Designing a nanobody against a Myxococcota serine protease

The target is a serine protease from Myxococcota, and the sequence used here may be a single domain of it. The site is mostly loops, with a few strand residues, and mixes aromatic side chains, cysteines, glycines and acidic groups.

Target sequence: MYDPVCGCDGQTYSNACVAASHGVSVASEGACVPVAQEGESCGGFVAGPPPVCAEGLYCSYAIDDVCGFADAPGTCLQKPEFCTKEYSPVCGCDGYTYGNACEAAAGGTSVLHKGKCRPN

Starting nanobody: QVKLQESGGGLVQPGGSLRLSCASSVPISTLLAMGWYRQAPGKQRELVAGILFTGLLNYADSVKGRFTISRDDAKNTVFLQMNSLTTEDTAVYYCNAKLYPGGNVYYYWGQGTQVTVSS

Here is the predicted structure of the unmutated complex.
């Protein structure tokens, strides 16, 4: 049965039983996900799981890439520590409205569009 | 984990129509996007149509005007209506879902459904 796991050795196994046959404990369900560092690509259409950003970073998409839904990759960036209080609202890729783009980035999300998110 | 199950594939004559469905194990309103990809023999998997959580649509140029993606949140299902099919549309069609938790995008795939356009 193909139900992949990521072993504690950092390798993907086809299932937990196969990991156990190699003497490896399961670190997480699903194939191992590559970790990207600051400035490296994240998301996008790749052969395996798309890379995720290291702790403290977030996957930032340019507004024209529309949250990466058509497979454009993002870039791992640090979340800002400090933002002005300028009110120039944006809708984040997480569906939440932020007071400005800096605040969206501080919350770990890219901008979908200028202006508030529409009510669902 | 998001689990996806495709249905609706099959054999159809050129000029015919098919409607693909993809059922999600989670509310599709919680996903960033869903879409359809296809892979013909000897080719790379390619995006056919996508729908963002806001309803924004994206289509490959080769299918514009012939294919329509839609969603039904109450049924947790996304659809692909395929009209005016040609032999060039023969492929395995895969459902895809994208989730954006905590600032990273995760992809989930269905098992695929075969579409064959042949006389």
């Amino acid at each position: 049965m193909y139900d992949p796991v990521c072993g504690c050795d950092g390798q993907t196994y086809s299932n937990a039983c196969v990991a156990a046959s190699h003497g490896v404990s399961v670190a997480s369900e699903g194939a191992c996900v590559p970790v990207a560092q600051e400035g490296e690509s994240c998301g996008g259409f790749v052969a395996g799981p798309p890379p995720v950003c290291a702790e403290g970073l977030y996957c930032s998409y340019a507004i024209d890439d529309v949250c990466g839904f058509a497979d454009a990759p993002g870039t791992c960036l640090q979340k800002p520590e400090f933002c002005t209080k300028e009110y120039s609202p944006v809708c984040g890729c997480d569906g939440y409205t932020y007071g400005n783009a800096c605040e969206a980035a501080a919350g770990g999300t890219s901008v979908l569009h200028k202006g508030k998110c529409r009510p669902n | 984990q998001v689990k996806l199950q495709e249905s609706g594939g099959g054999l159809v004559q050129p000029g015919g129509s098919l409607r693909l469905s993809c059922a999600s194990s989670v509310p599709i309103s919680t996903l960033l996007a869903m879409g359809w990809y296809r892979q013909a023999p000897g080719k790379q998997r390619e995006l056919v149509a996508g729908i963002l959580f806001t309803g924004l649509l994206n289509y490959a140029d080769s299918v514009k005007g012939r294919f329509t993606i839609s969603r039904d949140d109450a049924k947790n299902t996304v659809f692909l209506q395929m009209n005016s099919l040609t032999t060039e549309d023969t492929a395995v069609y895969y459902c895809n879902a994208k989730l954006y938790p905590g600032g990273n995008v995760y992809y989930y795939w269905g098992q695929g459904t075969q579409v064959t356009v042949s006389s």

Residues are numbered sequentially along each chain, not by an antibody scheme. All structures and outcomes here are computed predictions, with no experimental test behind them.

At the start, the binder's Ala33, Leu52, Leu56, Asn58 and Lys98 surround the target's Phe69. Its Tyr37, Arg45, Tyr107 and Trp109 meet the target's Phe45, while Tyr37, Lys98 and Tyr107 make polar contacts with the target's Asp71. Each round alters the best design so far, called the baseline, and is compared with it.

What does Tyr100→His do in CDR3, the binder's third binding loop? The tyrosine rests against the target's Tyr61, Cys93 and Thr109, and hydrogen-bonds to Ser110 and the backbones of Cys59 and Ser110. The variant is a poorer predicted binder and is dropped. Histidine keeps only the packing with Cys93 and Thr109, probably because it is too short to reach the same polar partners.

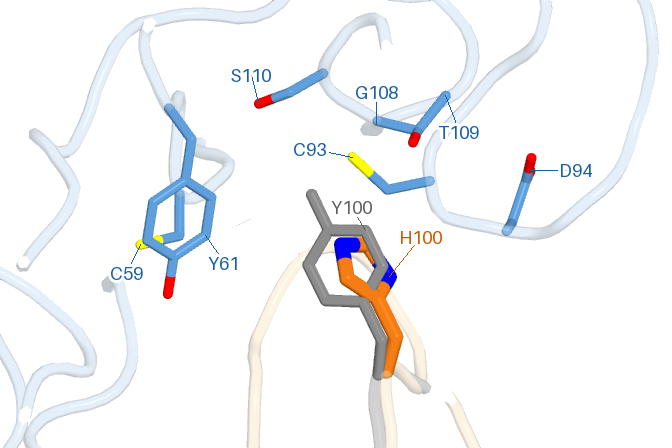
Tyr100→His, with the old side chain in gray, the new one in orange, and target residues including Cys59, Tyr61 and Ser110 in blue. Dashes in these pictures mark polar contacts in a single prediction; only those that persist from model to model count as bonds in the text.

How does Leu52→Met fare in CDR2, where leucine touches the target's Phe69? It is predicted to be tolerated, with no real gain, so the baseline stays. Methionine reaches the target's Val66, Cys67 and Leu112 as well as Phe69, a reminder that wider contact need not mean a better design.

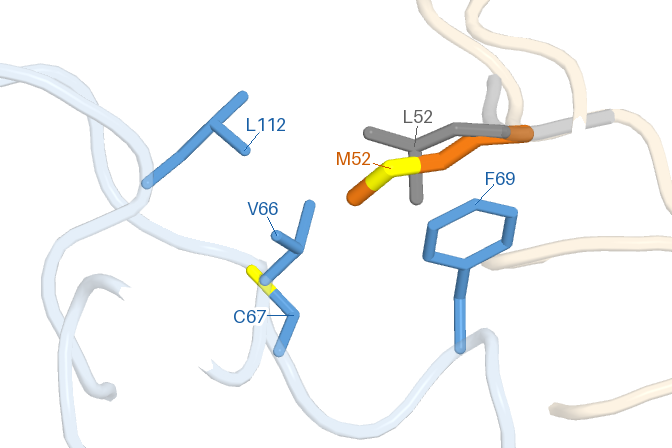
Leu52→Met beside the target's Val66, Cys67, Phe69 and Leu112.

What about Tyr100→Phe, which removes the hydroxyl from the tyrosine bonded to the target's Cys59 and Ser110? This is expected to reduce affinity sharply. The ring still meets the target's Tyr61, Cys93 and Thr109, but the hydrogen bonds are gone. The spot seems to favor a polar group, which could explain why histidine costs less.

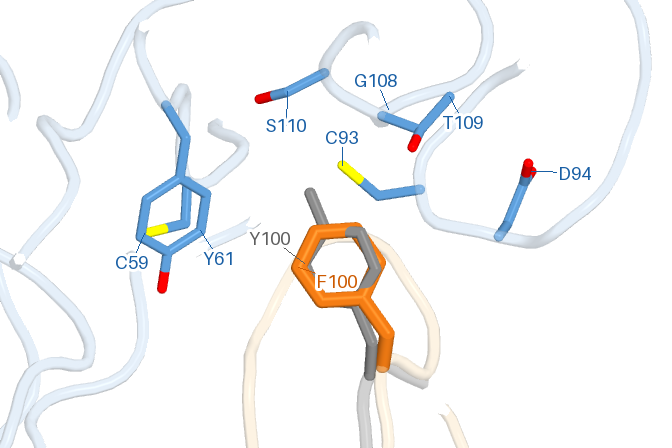
Tyr100→Phe among the target's Cys59, Tyr61, Cys93, Thr109 and Ser110.

Does Val105→Ile matter in CDR3, where valine leans on the target's Tyr61? The result is expected to be a stronger binder and becomes the baseline. Isoleucine only grazes the target's Gly43, Pro50, Tyr61, Cys67 and Gly68. It may fill the space a little better, though the contacts offer no clear explanation.

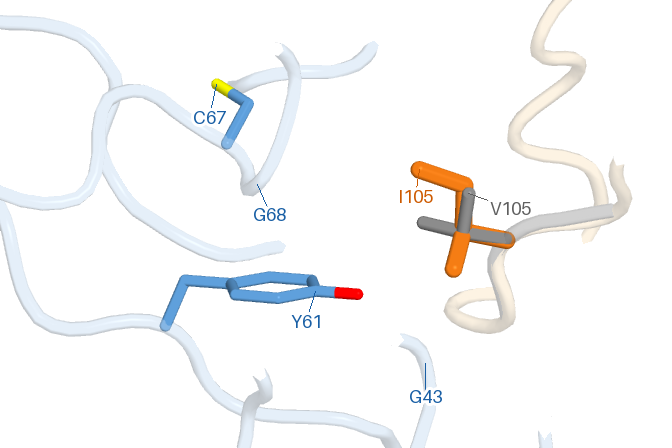
Val105→Ile with the target's Gly43, Tyr61, Cys67 and Gly68.

What follows from Thr54→Gly, at a CDR2 residue that just brushes the target's Leu112? The swap is predicted to be very damaging. Glycine has no lasting contact, the binder's Phe53 leaves the target's Cys93 and Gly95, and its Leu47 leaves the target's Ala70. Glycine's flexibility may unsettle the loop that positions Phe53.

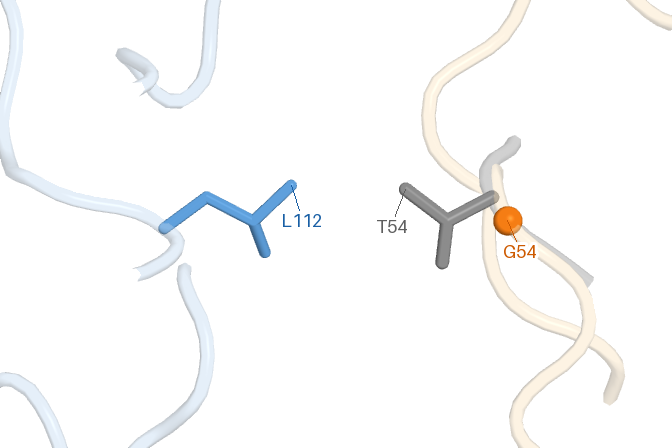
Thr54→Gly near the target's Leu112.

What happens when Leu32→Phe in CDR1, Leu52→Met and Tyr100→His arrive together? In this baseline, Leu32 touches the target's Cys67, and Leu52 its Phe69 and Leu112. Tyr100 sits against the target's Cys93 and Thr109 and bonds to its Ser110 backbone. The combination is predicted to be advantageous, and all three swaps are carried forward.

Phe32 now spans the target's Cys67 and Phe69, and Met52 adds its Val66. His100 lies against the target's Tyr61, Cys67 and Cys93, with a hydrogen bond to the Cys67 backbone. The binder's Leu47 and Phe53 lose some packing. Histidine alone was unfavorable earlier, so its surroundings may matter, but this round cannot credit any one swap.

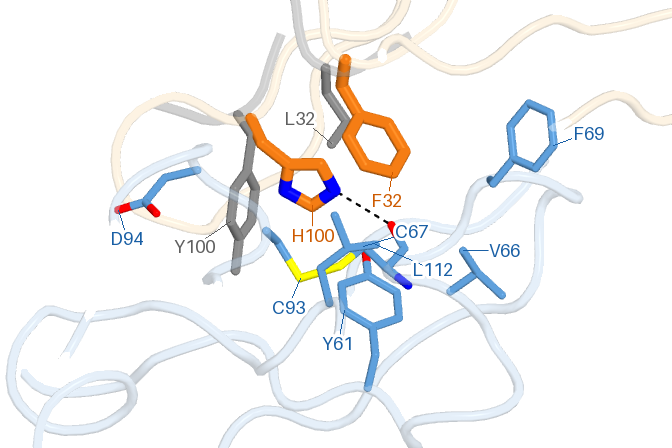
Tyr100→His and Leu32→Phe with the target's Tyr61, Cys67, Phe69 and Cys93.

How does the reversal Ile105→Val play out, now that isoleucine rests on the target's Gly43? It is expected to give a weaker binder, so Ile105 stays. Valine makes only glancing contact with the target's Gly43, Pro50 and Tyr61. Both comparisons at this position suggest that isoleucine's extra carbon is useful.

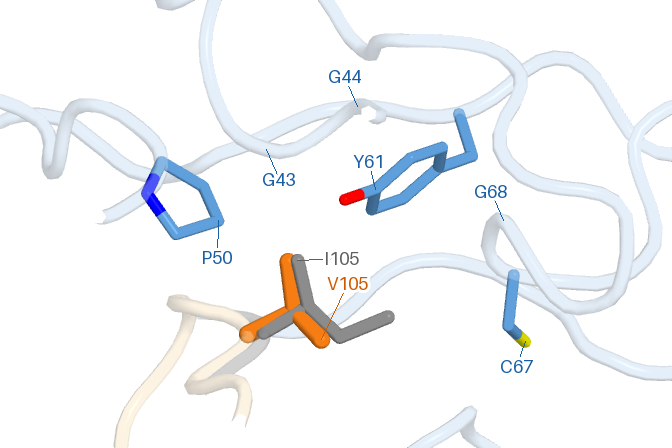
Ile105→Val near the target's Gly43, Pro50 and Tyr61.

What is the effect of Asn104→Val? This CDR3 asparagine touches the target's Val52 and hydrogen-bonds to its Cys53 backbone. The variant is a much poorer predicted binder. Valine, whose side chain cannot make that bond, sits against the target's Cys42, Gly43 and Cys59 instead. Neighboring contacts shift, and the salt bridge from the binder's Lys98 to the target's Asp71 disappears, suggesting that asparagine holds the loop in register.

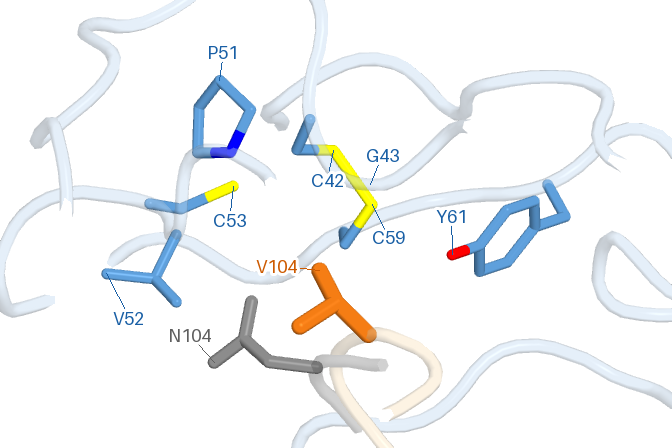
Asn104→Val among the target's Cys42, Gly43, Val52, Cys53 and Cys59.

And Tyr106→Val, at another CDR3 residue lying against the target's Val52? Predicted affinity is essentially unchanged, and the baseline keeps tyrosine. Valine finds no stable partner, while the binder's Leu47 and Ile105 pick up the target's Ala70 and Pro50, respectively. The ring's contact appears dispensable, or is offset by these gains.

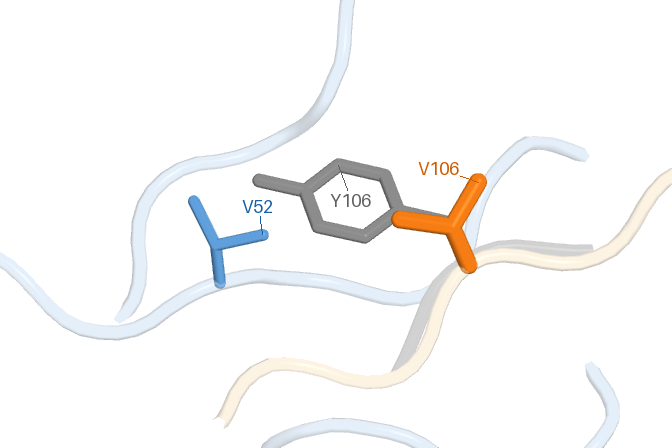
Tyr106→Val beside the target's Val52.

What comes of combining Phe32→Tyr, Gly50→Val and Lys98→Asn? Phe32 contacts the target's Cys67 and Phe69, Gly50 skims that same Phe69, and Lys98 pairs with the target's Asp71. The set is expected to be a far weaker binder. No reliable binding pose emerges, so new contacts cannot be described. Crowding near Phe69 and loss of the charge pair are both plausible causes.

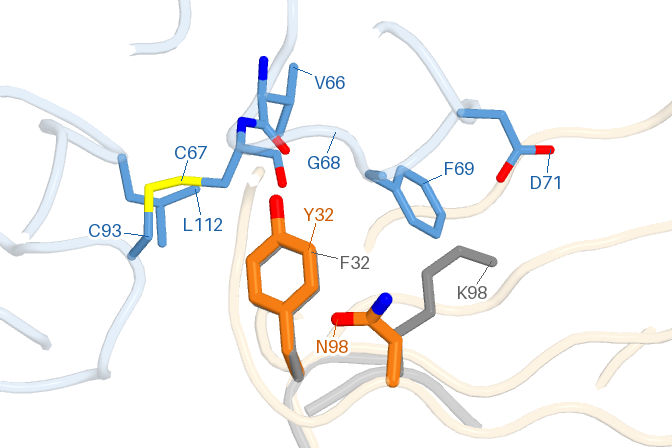
Phe32→Tyr and Lys98→Asn, laid onto the earlier design's pose, with the target's Cys67, Phe69 and Asp71.

Does Ser29→Thr change anything, at a CDR1 position with no persistent target contact? The swap is predicted to be neutral and is not kept. Threonine also stays clear of the target, so its added methyl group probably has little to act on.

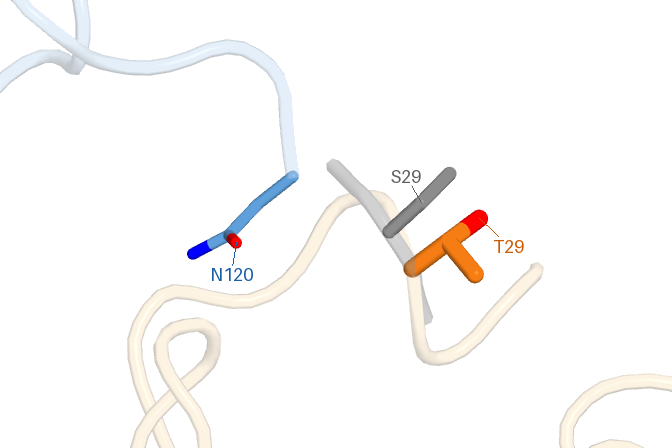
Ser29→Thr with the target's Asn120.

What does Phe32→Leu do alone, replacing the ring that lies on the target's Cys67 and Phe69? It is expected to reduce affinity. Leucine only brushes the target's Cys67 and Cys93, and among other shifts, the binder's His100 loses the target's Tyr61 and its bond to the Cys67 backbone. This isolates a contribution from Phe32, which may both cover the target and brace the histidine.

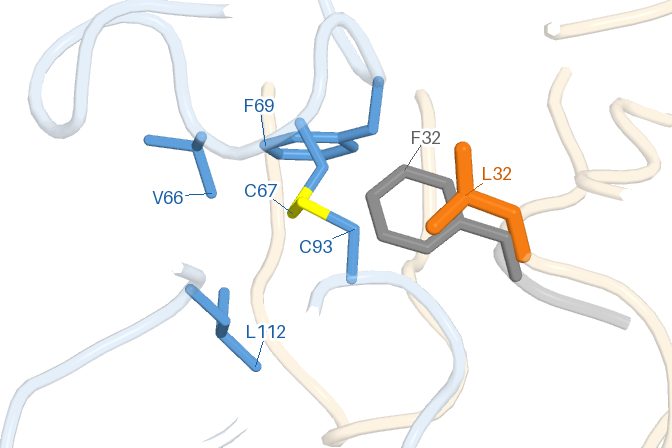
Phe32→Leu near the target's Cys67, Phe69 and Cys93.

How do Ser29→Arg, Phe32→Leu and Phe53→Lys fare as a group? Ser29 has no regular partner, Phe32 meets the target's Cys67 and Phe69, and Phe53 meets its Leu112. Together they are predicted to be highly damaging. Arg29 reaches the target's Asn120, Lys53 scarcely touches that residue, and Leu32 retains only Cys67. Putting a charge where a ring covered a nonpolar patch may add to the cost of Leu32, but the effects are not separated.

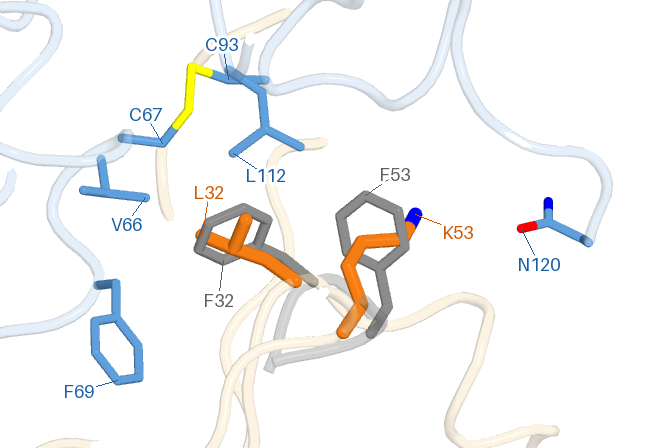
Phe32→Leu and Phe53→Lys with the target's Cys67, Phe69, Leu112 and Asn120.

What about Lys98→Met, at the CDR3 residue that forms the salt bridge with the target's Asp71? This makes a far poorer predicted binder. Methionine has only faint contact with the target's Gly68, Phe69 and Asp71, and the binder's Tyr107 also loses its hydrogen bond to Asp71. Since methionine is similar in size but neutral, the positive charge is probably what counts.

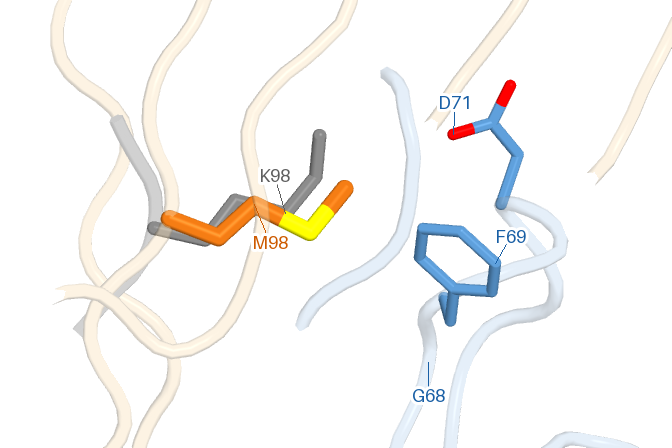
Lys98→Met beside the target's Gly68, Phe69 and Asp71.

Where does Met52→Leu lead, given that methionine touches the target's Val66, Phe69 and Leu112? It is predicted to be tolerated, with little difference either way, and Met52 remains. Leucine contacts only Phe69. The two residues have now come out level in two settings, so their shared contact with Phe69 may be enough.

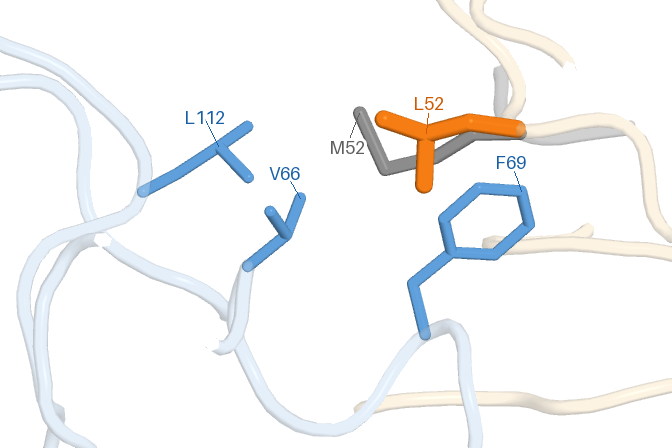
Met52→Leu with the target's Val66, Phe69 and Leu112.

How does Phe32→Ile compare with the ring's fit against the target's Cys67 and Phe69? The variant is expected to be a much weaker binder. Isoleucine loses both partners and settles against the target's Cys93. Neither aliphatic replacement matches phenylalanine, and isoleucine's branching close to the backbone may make it a more awkward fit than leucine.

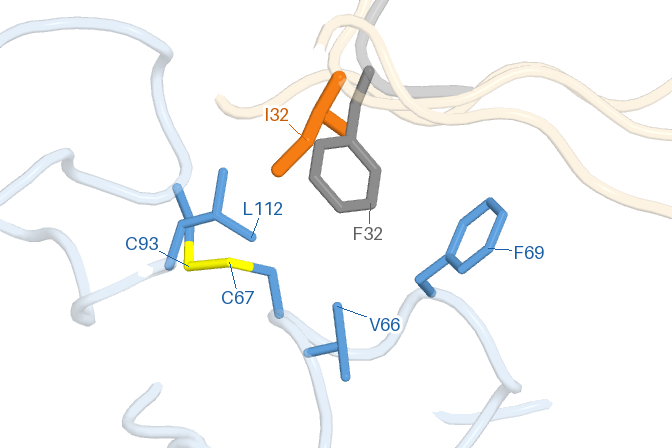
Phe32→Ile among the target's Cys67, Phe69 and Cys93.

What do Leu56→Asp, Asn58→Ile and Ile105→Val do together? Leu56 and Asn58, in CDR2, both flank the target's Phe69, and Ile105 touches its Gly43. The trio is expected to reduce affinity. Ile58 keeps hold of Phe69, but Asp56 hardly reaches it, and Val105 only skims the target's Gly43, Pro50 and Tyr61. Val105 was already unfavorable alone, so the other two swaps cannot be judged from this result.

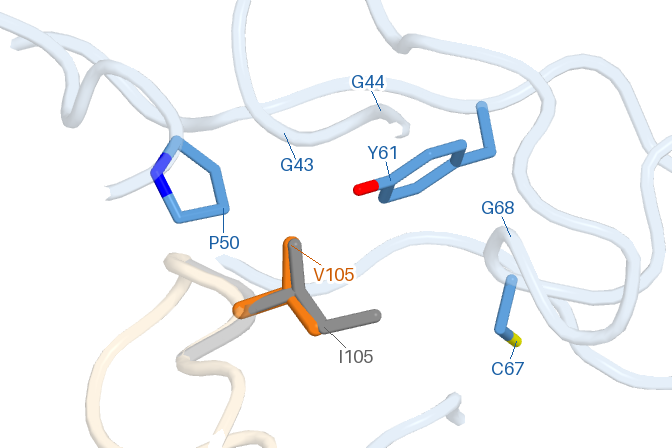
Ile105→Val with the target's Gly43, Pro50 and Tyr61.

What happens with Pro101→Arg, at a CDR3 position that has no stable contact with the target? The swap is expected to enhance affinity and joins the baseline. Arginine makes no lasting contact either. Elsewhere, the binder's Gly103 gains a backbone-to-backbone hydrogen bond with the target's Cys59 and its Phe53 regains the target's Gly95, while its Ile105 loses the target's Gly43. Removing proline's constraint may let the loop settle differently, but no direct contact explains the gain.

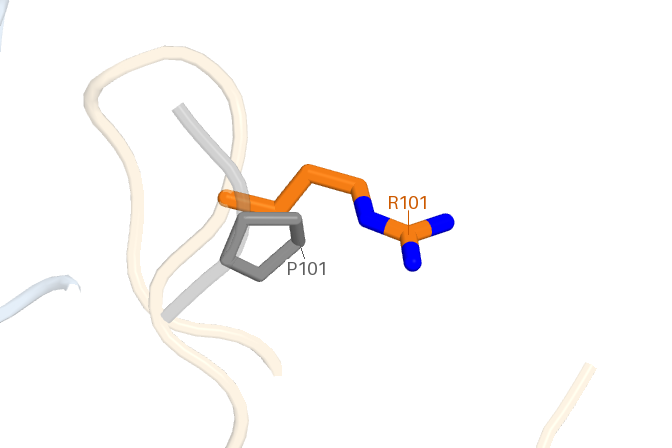
Pro101→Arg, with no target residue close enough to be drawn.

The best design overall carries Leu32→Phe, Leu52→Met, Tyr100→His, Pro101→Arg and Val105→Ile. It is a far better predicted binder than the starting nanobody, and its interface is modelled with confidence.

Final sequence: QVKLQESGGGLVQPGGSLRLSCASSVPISTLFAMGWYRQAPGKQRELVAGIMFTGLLNYADSVKGRFTISRDDAKNTVFLQMNSLTTEDTAVYYCNAKLHRGGNIYYYWGQGTQVTVSS

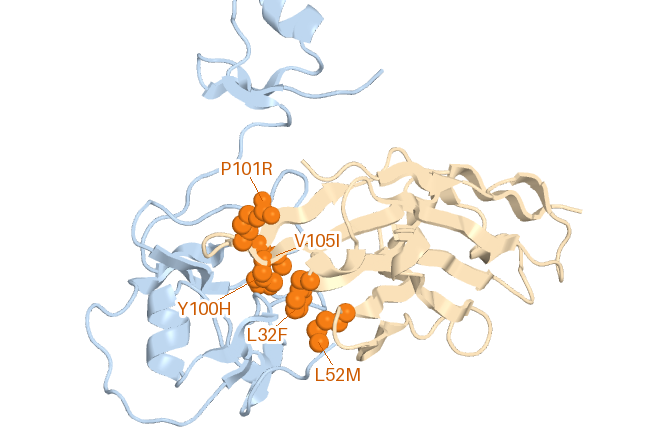
The whole final complex, with the target in pale blue, the binder in pale orange and the side chains that differ from the start as orange spheres.

For this target, the predictions favor a binder that covers both Phe69 and Phe45 while giving Asp71 polar partners. Around the target's Phe69, that means phenylalanine at binder position 32 and either methionine or leucine at 52, with the binder's Phe53 covering the target's Leu112 nearby. The target's Asp71 is best served by the positive charge of the binder's Lys98, alongside hydrogen bonds from Tyr37 and Tyr107. Those tyrosines join the binder's Arg45 and Trp109 around the target's Phe45, though none of the four was varied.

In CDR3, the predictions favor side chains that hydrogen-bond to the target's backbone: asparagine at 104, and at 100 either tyrosine in the starting setting or histidine accompanied by Phe32. They also prefer isoleucine to valine at 105 and arginine to proline at 101, while binder positions 29 and 106 tolerate threonine and valine, respectively. The binder swaps they argue against are leucine or isoleucine at 32, glycine at 54, and nonpolar replacements at 98, 100 or 104.